# A nanobody against a SAM-dependent methyltransferase

The target was a SAM-dependent methyltransferase from unclassified Flavobacteriales, or possibly one domain of it: MEKSKMKKMKWFENWFDSKYYQILYKNRNQEEAKLLIDNLINKFKPNKYSCFLDLCCGNGRHATYLNKQGFKVDGVDLSDKSLNIARKNKNQNLNFYCEDMREYVKNNKYDFILNLFTSFGYFETKQDNLRVIKNSCKSLKINGYFIIDFFNSEIIKKNIIEKEIKIINDIIFKINKSYDKEFIYKQIEINDKGSKYTFTEKVRLLNKSSFIDLSKGLNLRLEETFGDYYLNPFNELNSDRLIIVFKKINNYE

The starting nanobody was: QLQLVESGGGLVQAGGSLRLSCTASGFTDRMGWFRQGPGKEREFVASIWAYGGGTYYADSVKGRFTISRDNAKNTLYLQMNSLKSEDTAVYYCAAFNLFPILGFPPGYEVDSWGKGTRVTVSS

Here is the predicted structure of the unmutated complex.
């Protein structure tokens, strides 16, 4: 019996599970993510029985944090390696599923669906993005919220440093950054004591109108747009983030 | 790469105050402070966005430390009040790479580090 759960996003698995990803990004800052979650809880005041989906949960740190606040949480991610870490904290109210977010649906289950920290936009096609938003809408309860945290594409494009070289543990990382009309790219060429590898990170450029367009025809209403983890209003010229809050509405009432 | 030079560290009594400075060789949109205590991993302290409104703090320093910057001088500051012995560390200035780290866990990469300035809080 073949076990394969092959997904269209294999380039992500090869990069995110590599030792070179861990080495390159070892000093990443995670305290800002906790701030976003705390401020969302303070603003939306979920009741203690609220059910959350952490869509693209990674190693489950934020899903675990939400669960420790007393909430029921499901985490979904494509990386088995990340989920093996996440499952160390599993309990009756904290569960992790190795699933593609384009396919994951649990009809009318969640009060909150969170897609945080730039996890939206990995997909090649608009139809893939539509599938994610459509399935998230189906998985929300009426009056539930779908909250997306993404980078501000205009700030990233203004501030691209096209080429850089990093040397970490005698490993040479040559990094080339670029963008076109649809995507930003980060090509990473690695020389590890003569062994050579190349990985490319590729993320779709999405702005506020992109997310609004993706929601058209769905029972989702745009409620808020924030520009940082303090939930200040979004300003396309100066905001660090693009945080979009959709609410699932009942069209027939 | 940006060059980052810290100053202002020293010895201070518990309950006291210090102000750290970091001068950068050029402009960058996000800067911050990390610290490394004896026998500990380097940990995030605070960060600041160039365009206002974007200050972030570790829980351990919130309400006691204030981060600020002077964009015209490319200088980053950390005002540390009500210091505790737990704040004893080498404090590092950091410039963040705005290009997001893709994958999990999320975050921003630190592009450049300063050499550090030592803060010792005596009880």
């Amino acid at each position: 019996m073949e076990k394969s759960k092959m997904k269209k996003m294999k380039w992500f698995e090869n990069w995110f599970d590599s030792k070179y990803y861990q080495i390159l990004y070892k000093n990443r800052n995670q305290e800002e993510a906790k701030l976003l979650i705390d401020n969302l809880i303070n603003k939306f005041k979920p009741n203690k029985y609220s059910c959350f989906l952490d869509l693209c949960c990674g190693n489950g740190r934020h899903a675990t944090y939400l669960n420790k606040q007393g909430f029921k949480v499901d985490g979904v991610d494509l990386s088995d390696k990340s989920l093996n870490i996440a499952r160390k904290n599993k309990n009756q109210n904290l569960n992790f599923y190795c699933e593609d977010m384009r396919e994951y649906v649990k009809n009318n289950k969640y009060d909150f669906i969170l897609n945080l920290f730039t996890s939206f936009g990995y997909f090649e096609t608009k139809q893939d993005n539509l599938r994610v938003i459509k399935n998230s809408c189906k998985s929300l309860k009426i009056n539930g919220y779908f909250i997306i945290d993404f980078f501000n594409s205009e700030i990233i494009k203004k501030n691209i440093i096209e080429k850089e070289i990093k040397i970490i543990n005698d490993i040479i990382f040559k990094i080339n950054k670029s963008y076109d009309k649809e995507f930003i790219y980060k090509q990473i060429e690695i020389n590890d004591k003569g062994s050579k590898y190349t990985f490319t990170e590729k993320v779709r450029l999405l702005n506020k109108s992109s997310f609004i367009d993706l929601s058209k025809g769905l029972n989702l209403r745009l409620e808020e747009t924030f520009g940082d983890y303090y939930l200040n209003p979004f300003n396309e010229l100066n905001s660090d983030r693009l945080i979009i809050v959709f609410k699932k509405i009942n069209n027939y009432e | 790469q940006l060059q980052l030079v810290e100053s202002g560290g020293g010895l201070v009594q518990a309950g006291g105050s210090l102000r750290l400075s970091c001068t950068a060789s050029g402009f960058t949109d996000r800067m911050g402070w990390f610290r490394q205590g004896p026998g500990k991993e380097r940990e995030f302290v605070a960060s600041i966005w160039a365009y206002g409104g974007g200050t972030y703090y570790a829980d351990s320093v919130k309400g006691r430390f204030t981060i600020s910057r002077d964009n015209a001088k490319n200088t980053l500051y950390l005002q540390m009040n009500s210091l505790k012995s737990e704040d004893t560390a080498v404090y590092y200035c950091a410039a963040f790479n705005l290009f997001p780290i893709l994958g999990f866990p999320p975050g921003y990469e630190v592009d450049s580090w300063g050499k550090g300035t030592r803060v010792t809080v005596s009880s």

The site had a largely hydrophobic stretch around target F151, I155, I156 and I184, and an aromatic group that included F16, Y21, Y25 and Y122. The target also offered acids (E32, E164, D240) and lysines (K166, K177, K186).

All structures and binding changes described here are computed predictions rather than laboratory observations. Numbering is sequential along each chain and follows no antibody scheme. Every swap was made in the binder, and each step was built on and compared with the best design so far.

## The long loop and binder position 29

The first step paired F99L with P105G, and computed binding went down. In the binder's long loop, F99 had rested against target I156, I160, I184 and their neighbours, while P105 had touched target R28 and Q30 and hydrogen-bonded to R28 through its backbone. The variant could not be placed reliably, so its contacts were unknown, and neither swap could be singled out.

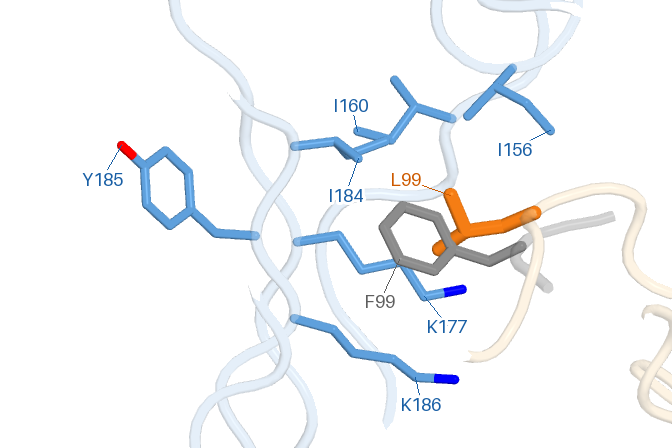
F99L is shown with the old side chain in gray, the new one in orange, and target I156, I160, K177, I184, Y185 and K186 in blue. In every panel, a dashed line is a polar contact in that particular model; a bond that most other predictions lack is treated as absent in the text.

D29P was predicted to boost binding greatly and was carried forward. The aspartate had hydrogen-bonded to target N159, whereas proline simply lay against it. Proline may have helped by stiffening the backbone or removing a charge. The contacts alone did not explain the gain, especially as binder F99 lost touch with target I156 and I160.

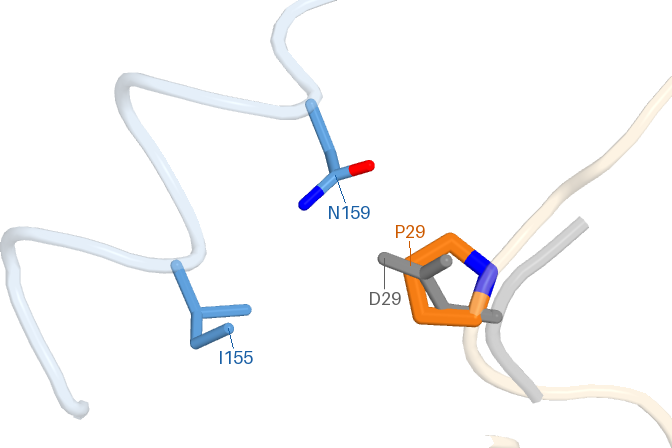
D29P is shown beside target I155 and N159.

With F104G and E109D together, computed binding went up, and both were kept. Binder F104 had leaned on target Y21 and R28, which glycine only grazed. The shorter acid at 109 kept the salt bridge to target K166, gave up Y25 and K186, and lay near the like charge of E164. Binder F99 regained target I160, but this step could not divide the credit between the swaps.

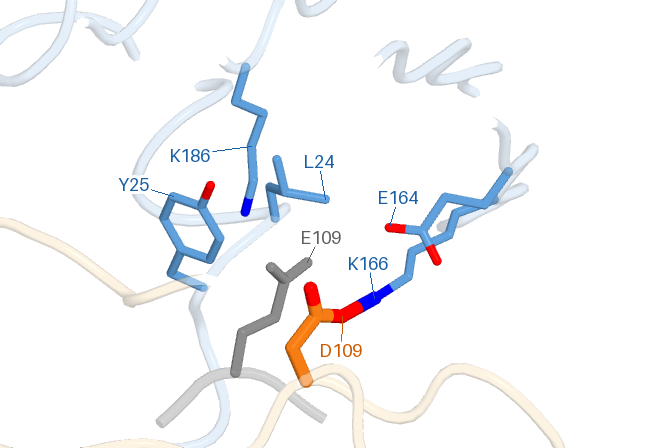
E109D is shown with target Y25, E164, K166 and K186.

## The surface around target I155 and D240

W49L with G107Y was predicted to diminish binding sharply. Binder W49 had covered target I155, S239 and D240 and hydrogen-bonded to the backbone of N238, while leucine reached only I155 and N159. Tyrosine at 107 met target F117 and Y229, where glycine had made little contact of any kind, and the whole nanobody shifted. The lost ring, the added bulk or both could have been responsible.

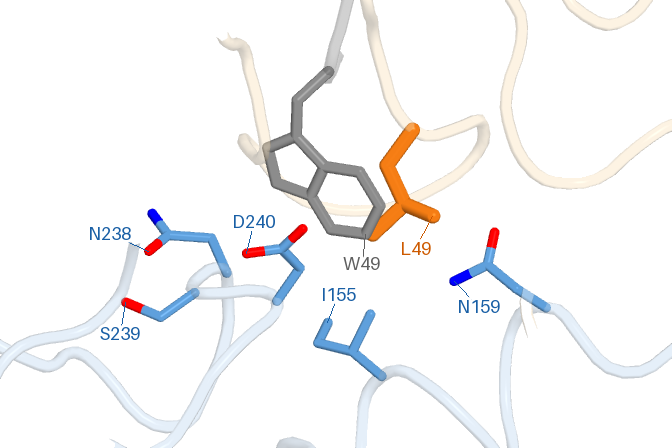
W49L is shown among target I155, N159, N238, S239 and D240.

W49Y alone also lowered computed binding. Tyrosine hydrogen-bonded to target E32 and touched D228 and D240, but lost I155, S239 and the bond to N238. Binder R30 also lost its salt bridge to target D240. An aromatic ring was apparently not enough: the position seemed to suit tryptophan's broad surface and ring NH.

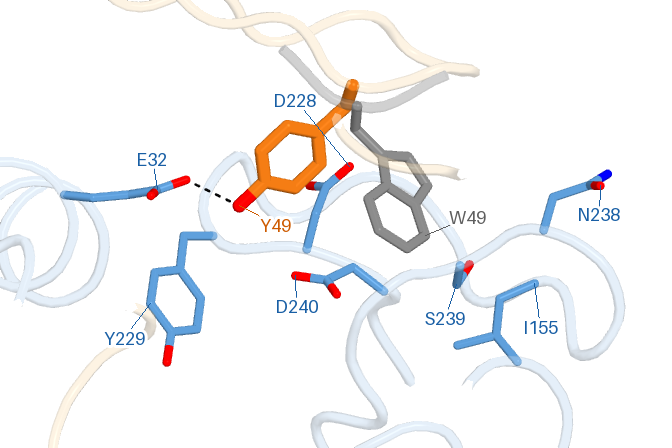
W49Y is shown with target E32, I155, D228, N238 and D240.

## The long loop from base to tip

Computed binding rose with N97S and Y108I, and both joined the best design so far. Serine kept the hydrogen bond to target K177 but not the one to E164. At 108, the backbone pairing moved from target N27 to N29, and the tyrosine's side-chain contacts with both disappeared. Binder Q1 and L2 gained contacts around target I161, E164 and I165, so the smaller side chains may together have let the nanobody settle more closely.

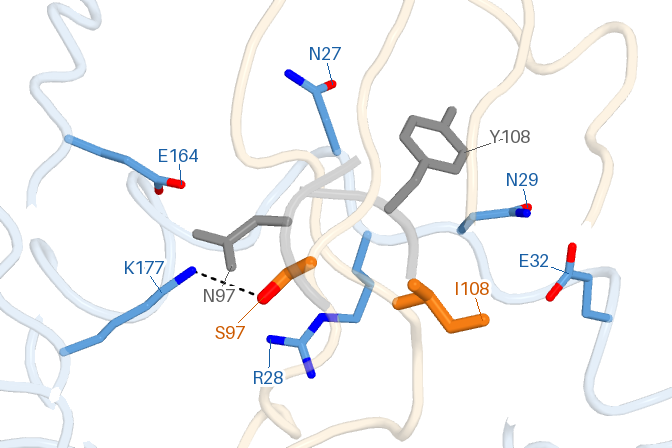
Y108I and N97S are shown with target N27, N29, E164 and K177.

The next step combined I101G with I108Y, and computed binding fell steeply. Binder I101 had nestled against target Y21, Y25 and R28, a surface glycine had no side chain to fill. Tyrosine at 108 lost the backbone pairing with target N29, and binder F99 came away from target I156 and I160. Either swap could have contributed.

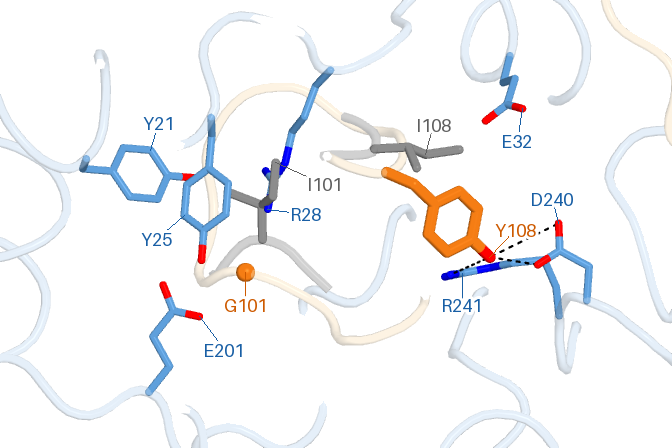
I108Y and I101G are shown near target Y21, Y25, R28 and E32.

R30K with G103F left computed binding about the same, and neither was kept. Lysine preserved the salt bridges to target E32 and D240, as another positive side chain could be expected to do. Phenylalanine at 103 met target F12, F16 and Y122 but lost the backbone hydrogen bond to Y122. In this pairing, more aromatic contact brought no net benefit.

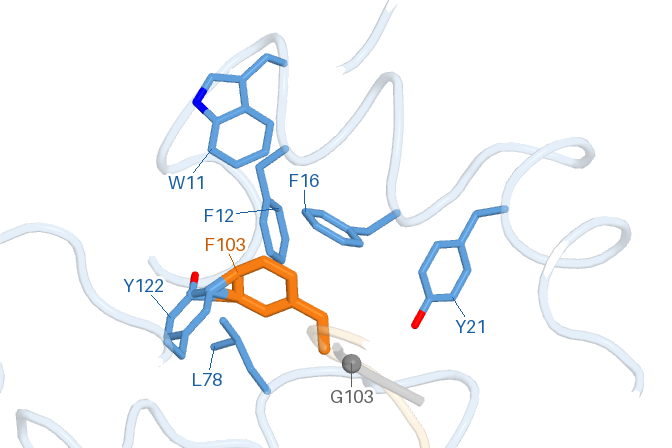
G103F is shown among target F12, F16, Y21 and Y122.

P105G on its own made little difference to predicted binding, so proline stayed. Glycine gave up most of the contact with target R28 and N59, but neighbouring binder G104 took over the backbone hydrogen bond to R28, perhaps compensating. This tolerance pointed to F99L as the likelier cause of the first step's loss, although the design had since changed.

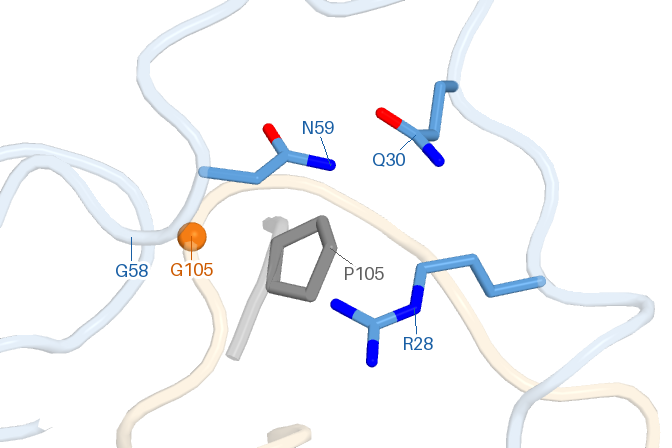
P105G is shown beside target R28, Q30, G58 and N59.

D109E was predicted to diminish binding. By this stage, binder D109 touched target Y25 and formed salt bridges with both K166 and K186. Glutamate did the same but also brought its charge near target E164, while binder I101 lost target Y21. The extra methylene seemed to fit less well, suggesting that E109D had contributed to the earlier paired gain.

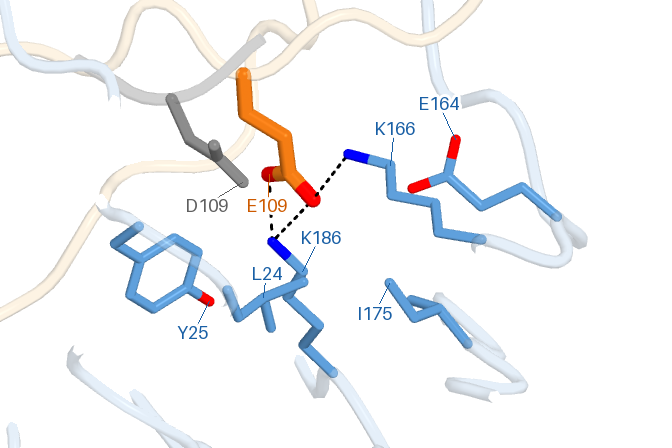
D109E is shown with target Y25, E164, K166 and K186.

When I101G was tried alone, computed binding went down. The snug fit against target Y21, Y25 and R28 gave way to glancing contact with R28 and F117, and binder S97 and G103 each lost a hydrogen bond. Isoleucine probably both covered the tyrosines and steadied the loop. The drop was smaller than with I108Y included, implying that the tyrosine had carried its own cost.

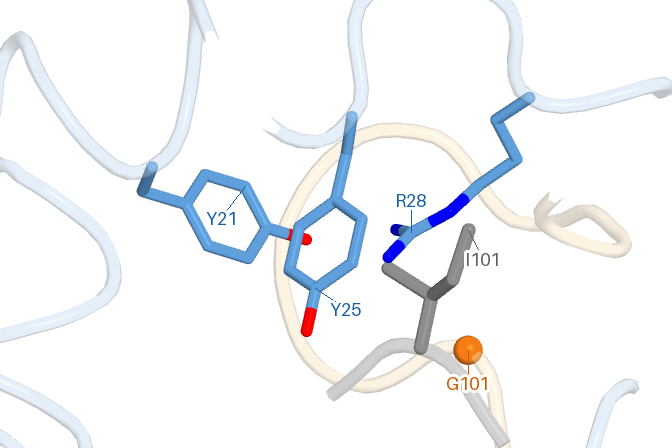
I101G is shown against target Y21, Y25 and R28.

Together, I108Q and D109I sent computed binding far down. Glutamine kept the backbone pairing with target N29 and added a hydrogen bond to E32. Isoleucine at 109 lay against target Y25 and R28 but could not form salt bridges with K166 and K186. The lost charge was a plausible cause, though this step did not isolate it.

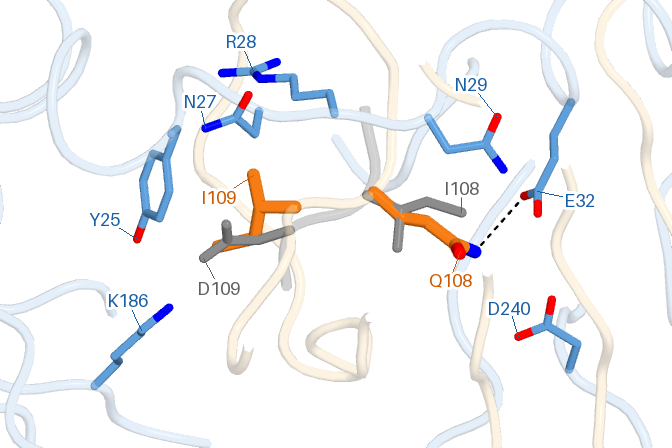
I108Q and D109I are shown with target Y25, R28, N29, E32 and K186.

## Contacts around the base of the long loop

A large fall in computed binding followed W49R with G107F. The swaps removed the tryptophan that had spanned target I155 and N238 to D240, and placed a ring where glycine had skimmed target R28, N29 and Q30. No dependable model of the complex emerged. As with W49L and G107Y, the effects of the two positions could not be separated.

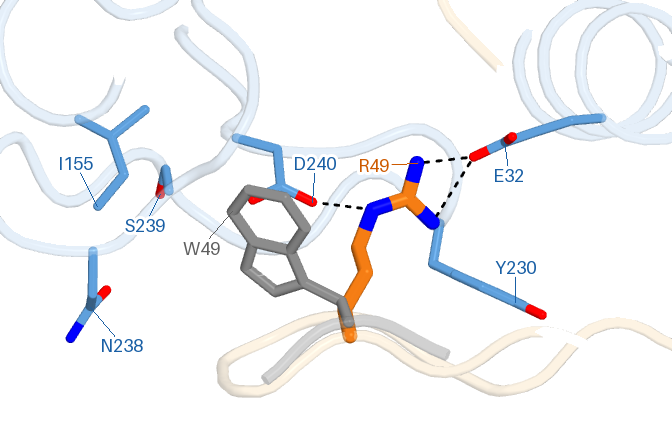
W49R is shown among target E32, I155, N238, S239 and D240.

D111Y was predicted to diminish binding. The aspartate had formed a salt bridge with target K177 despite sitting near E164. Tyrosine touched target I161 and E164 but lost that bridge, and binder Q1 and L2 lost their contacts in the same area. Relieving a repulsion apparently did not make up for these losses.

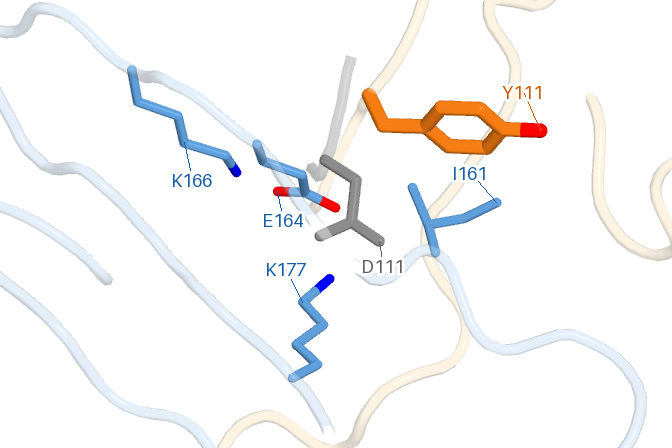
D111Y is shown with target I161, E164, K166 and K177.

Computed binding dropped with P29L. Leucine kept the contact with target N159 and added I155, yet binder Q1 and L2 came away from target E164 and I161. Since proline had outperformed both a charged and a hydrophobic residue, its backbone constraint seemed a better explanation than hydrophobicity alone.

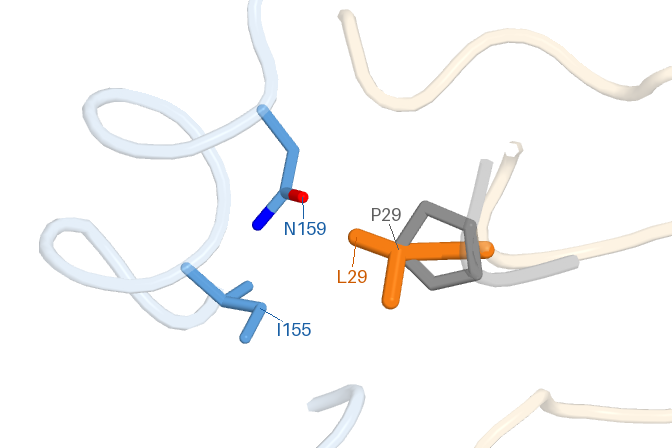
P29L is shown beside target I155 and N159.

D109M lowered computed binding as well. Methionine still lay against target Y25 but made neither lysine salt bridge. Taken with the glutamate and isoleucine variants, this suggested that the position favored a negative charge on a short side chain.

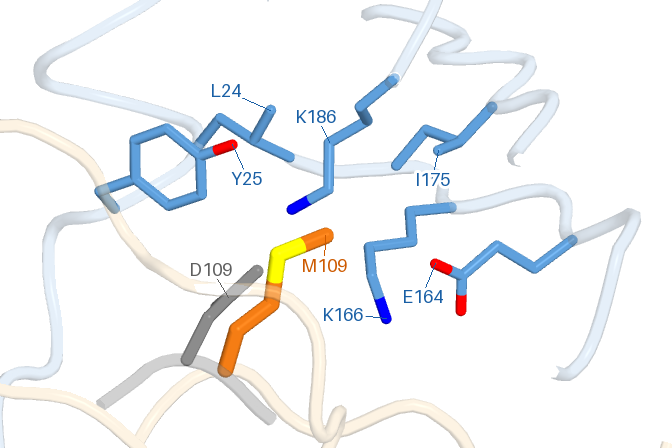
D109M is shown with target Y25, E164, K166 and K186.

## The binder face opposite target N29 and E32

S47D with F96N was predicted to diminish binding greatly. Binder S47 had hydrogen-bonded to target E32, and binder F96 had rested on target N29. Neither replacement held a lasting contact, and the nanobody moved on the target. An aspartate facing E32 would probably be repelled, but losing the phenylalanine may also have mattered.

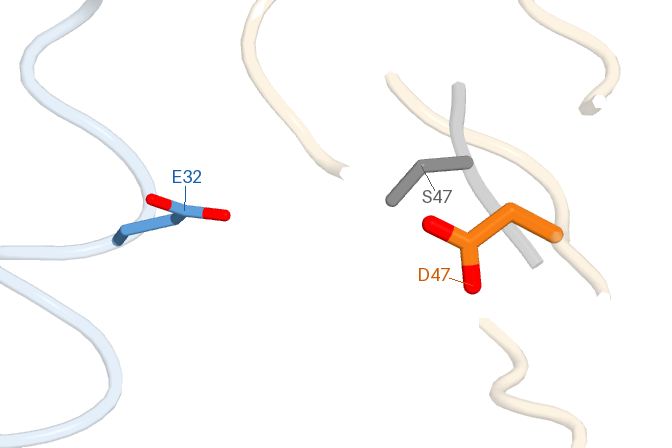
S47D is shown with target E32.

## The whole interface

The best design overall carried D29P, N97S, F104G, Y108I and E109D, and its computed binding was far above that of the start, with a confidently predicted interface.

Its sequence was: QLQLVESGGGLVQAGGSLRLSCTASGFTPRMGWFRQGPGKEREFVASIWAYGGGTYYADSVKGRFTISRDNAKNTLYLQMNSLKSEDTAVYYCAAFSLFPILGGPPGIDVDSWGKGTRVTVSS

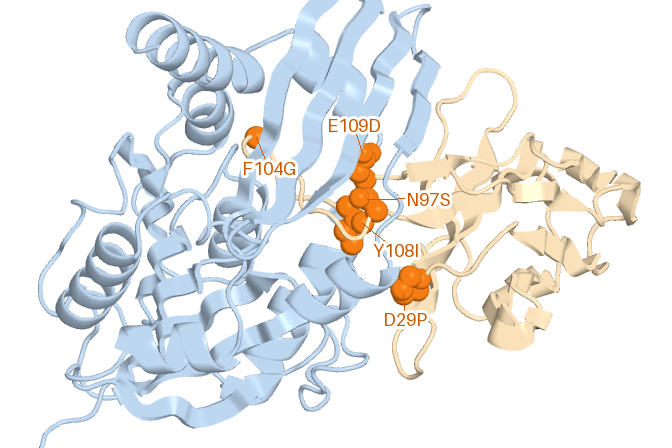
The final complex is shown with the target in pale blue, the binder in pale orange, and the side chains that differ from the start as orange spheres.

The predictions favored a binder with tryptophan at 49 against target I155 and N238 to D240, isoleucine at 101 against target Y21, Y25 and R28, and proline at 29 beside target N159. Binder F99, P100 and L102 supplied further hydrophobic contact, though none was tested alone. Aspartate was preferred at 109, facing target K166 and K186, and at 111, facing target K177. Either arginine or lysine at binder position 30 reached target E32 and D240.

Serine at 97 and isoleucine at 108 were favored as a pair, while binder positions 103 and 105 appeared more tolerant. The predictions argued against replacing binder W49, stripping the side chain from 101, and lengthening or neutralizing the acid at 109. On the weaker evidence of paired swaps, they also discouraged a smaller residue at 99, a bulky ring at 107 and an acid at 47 opposite target E32.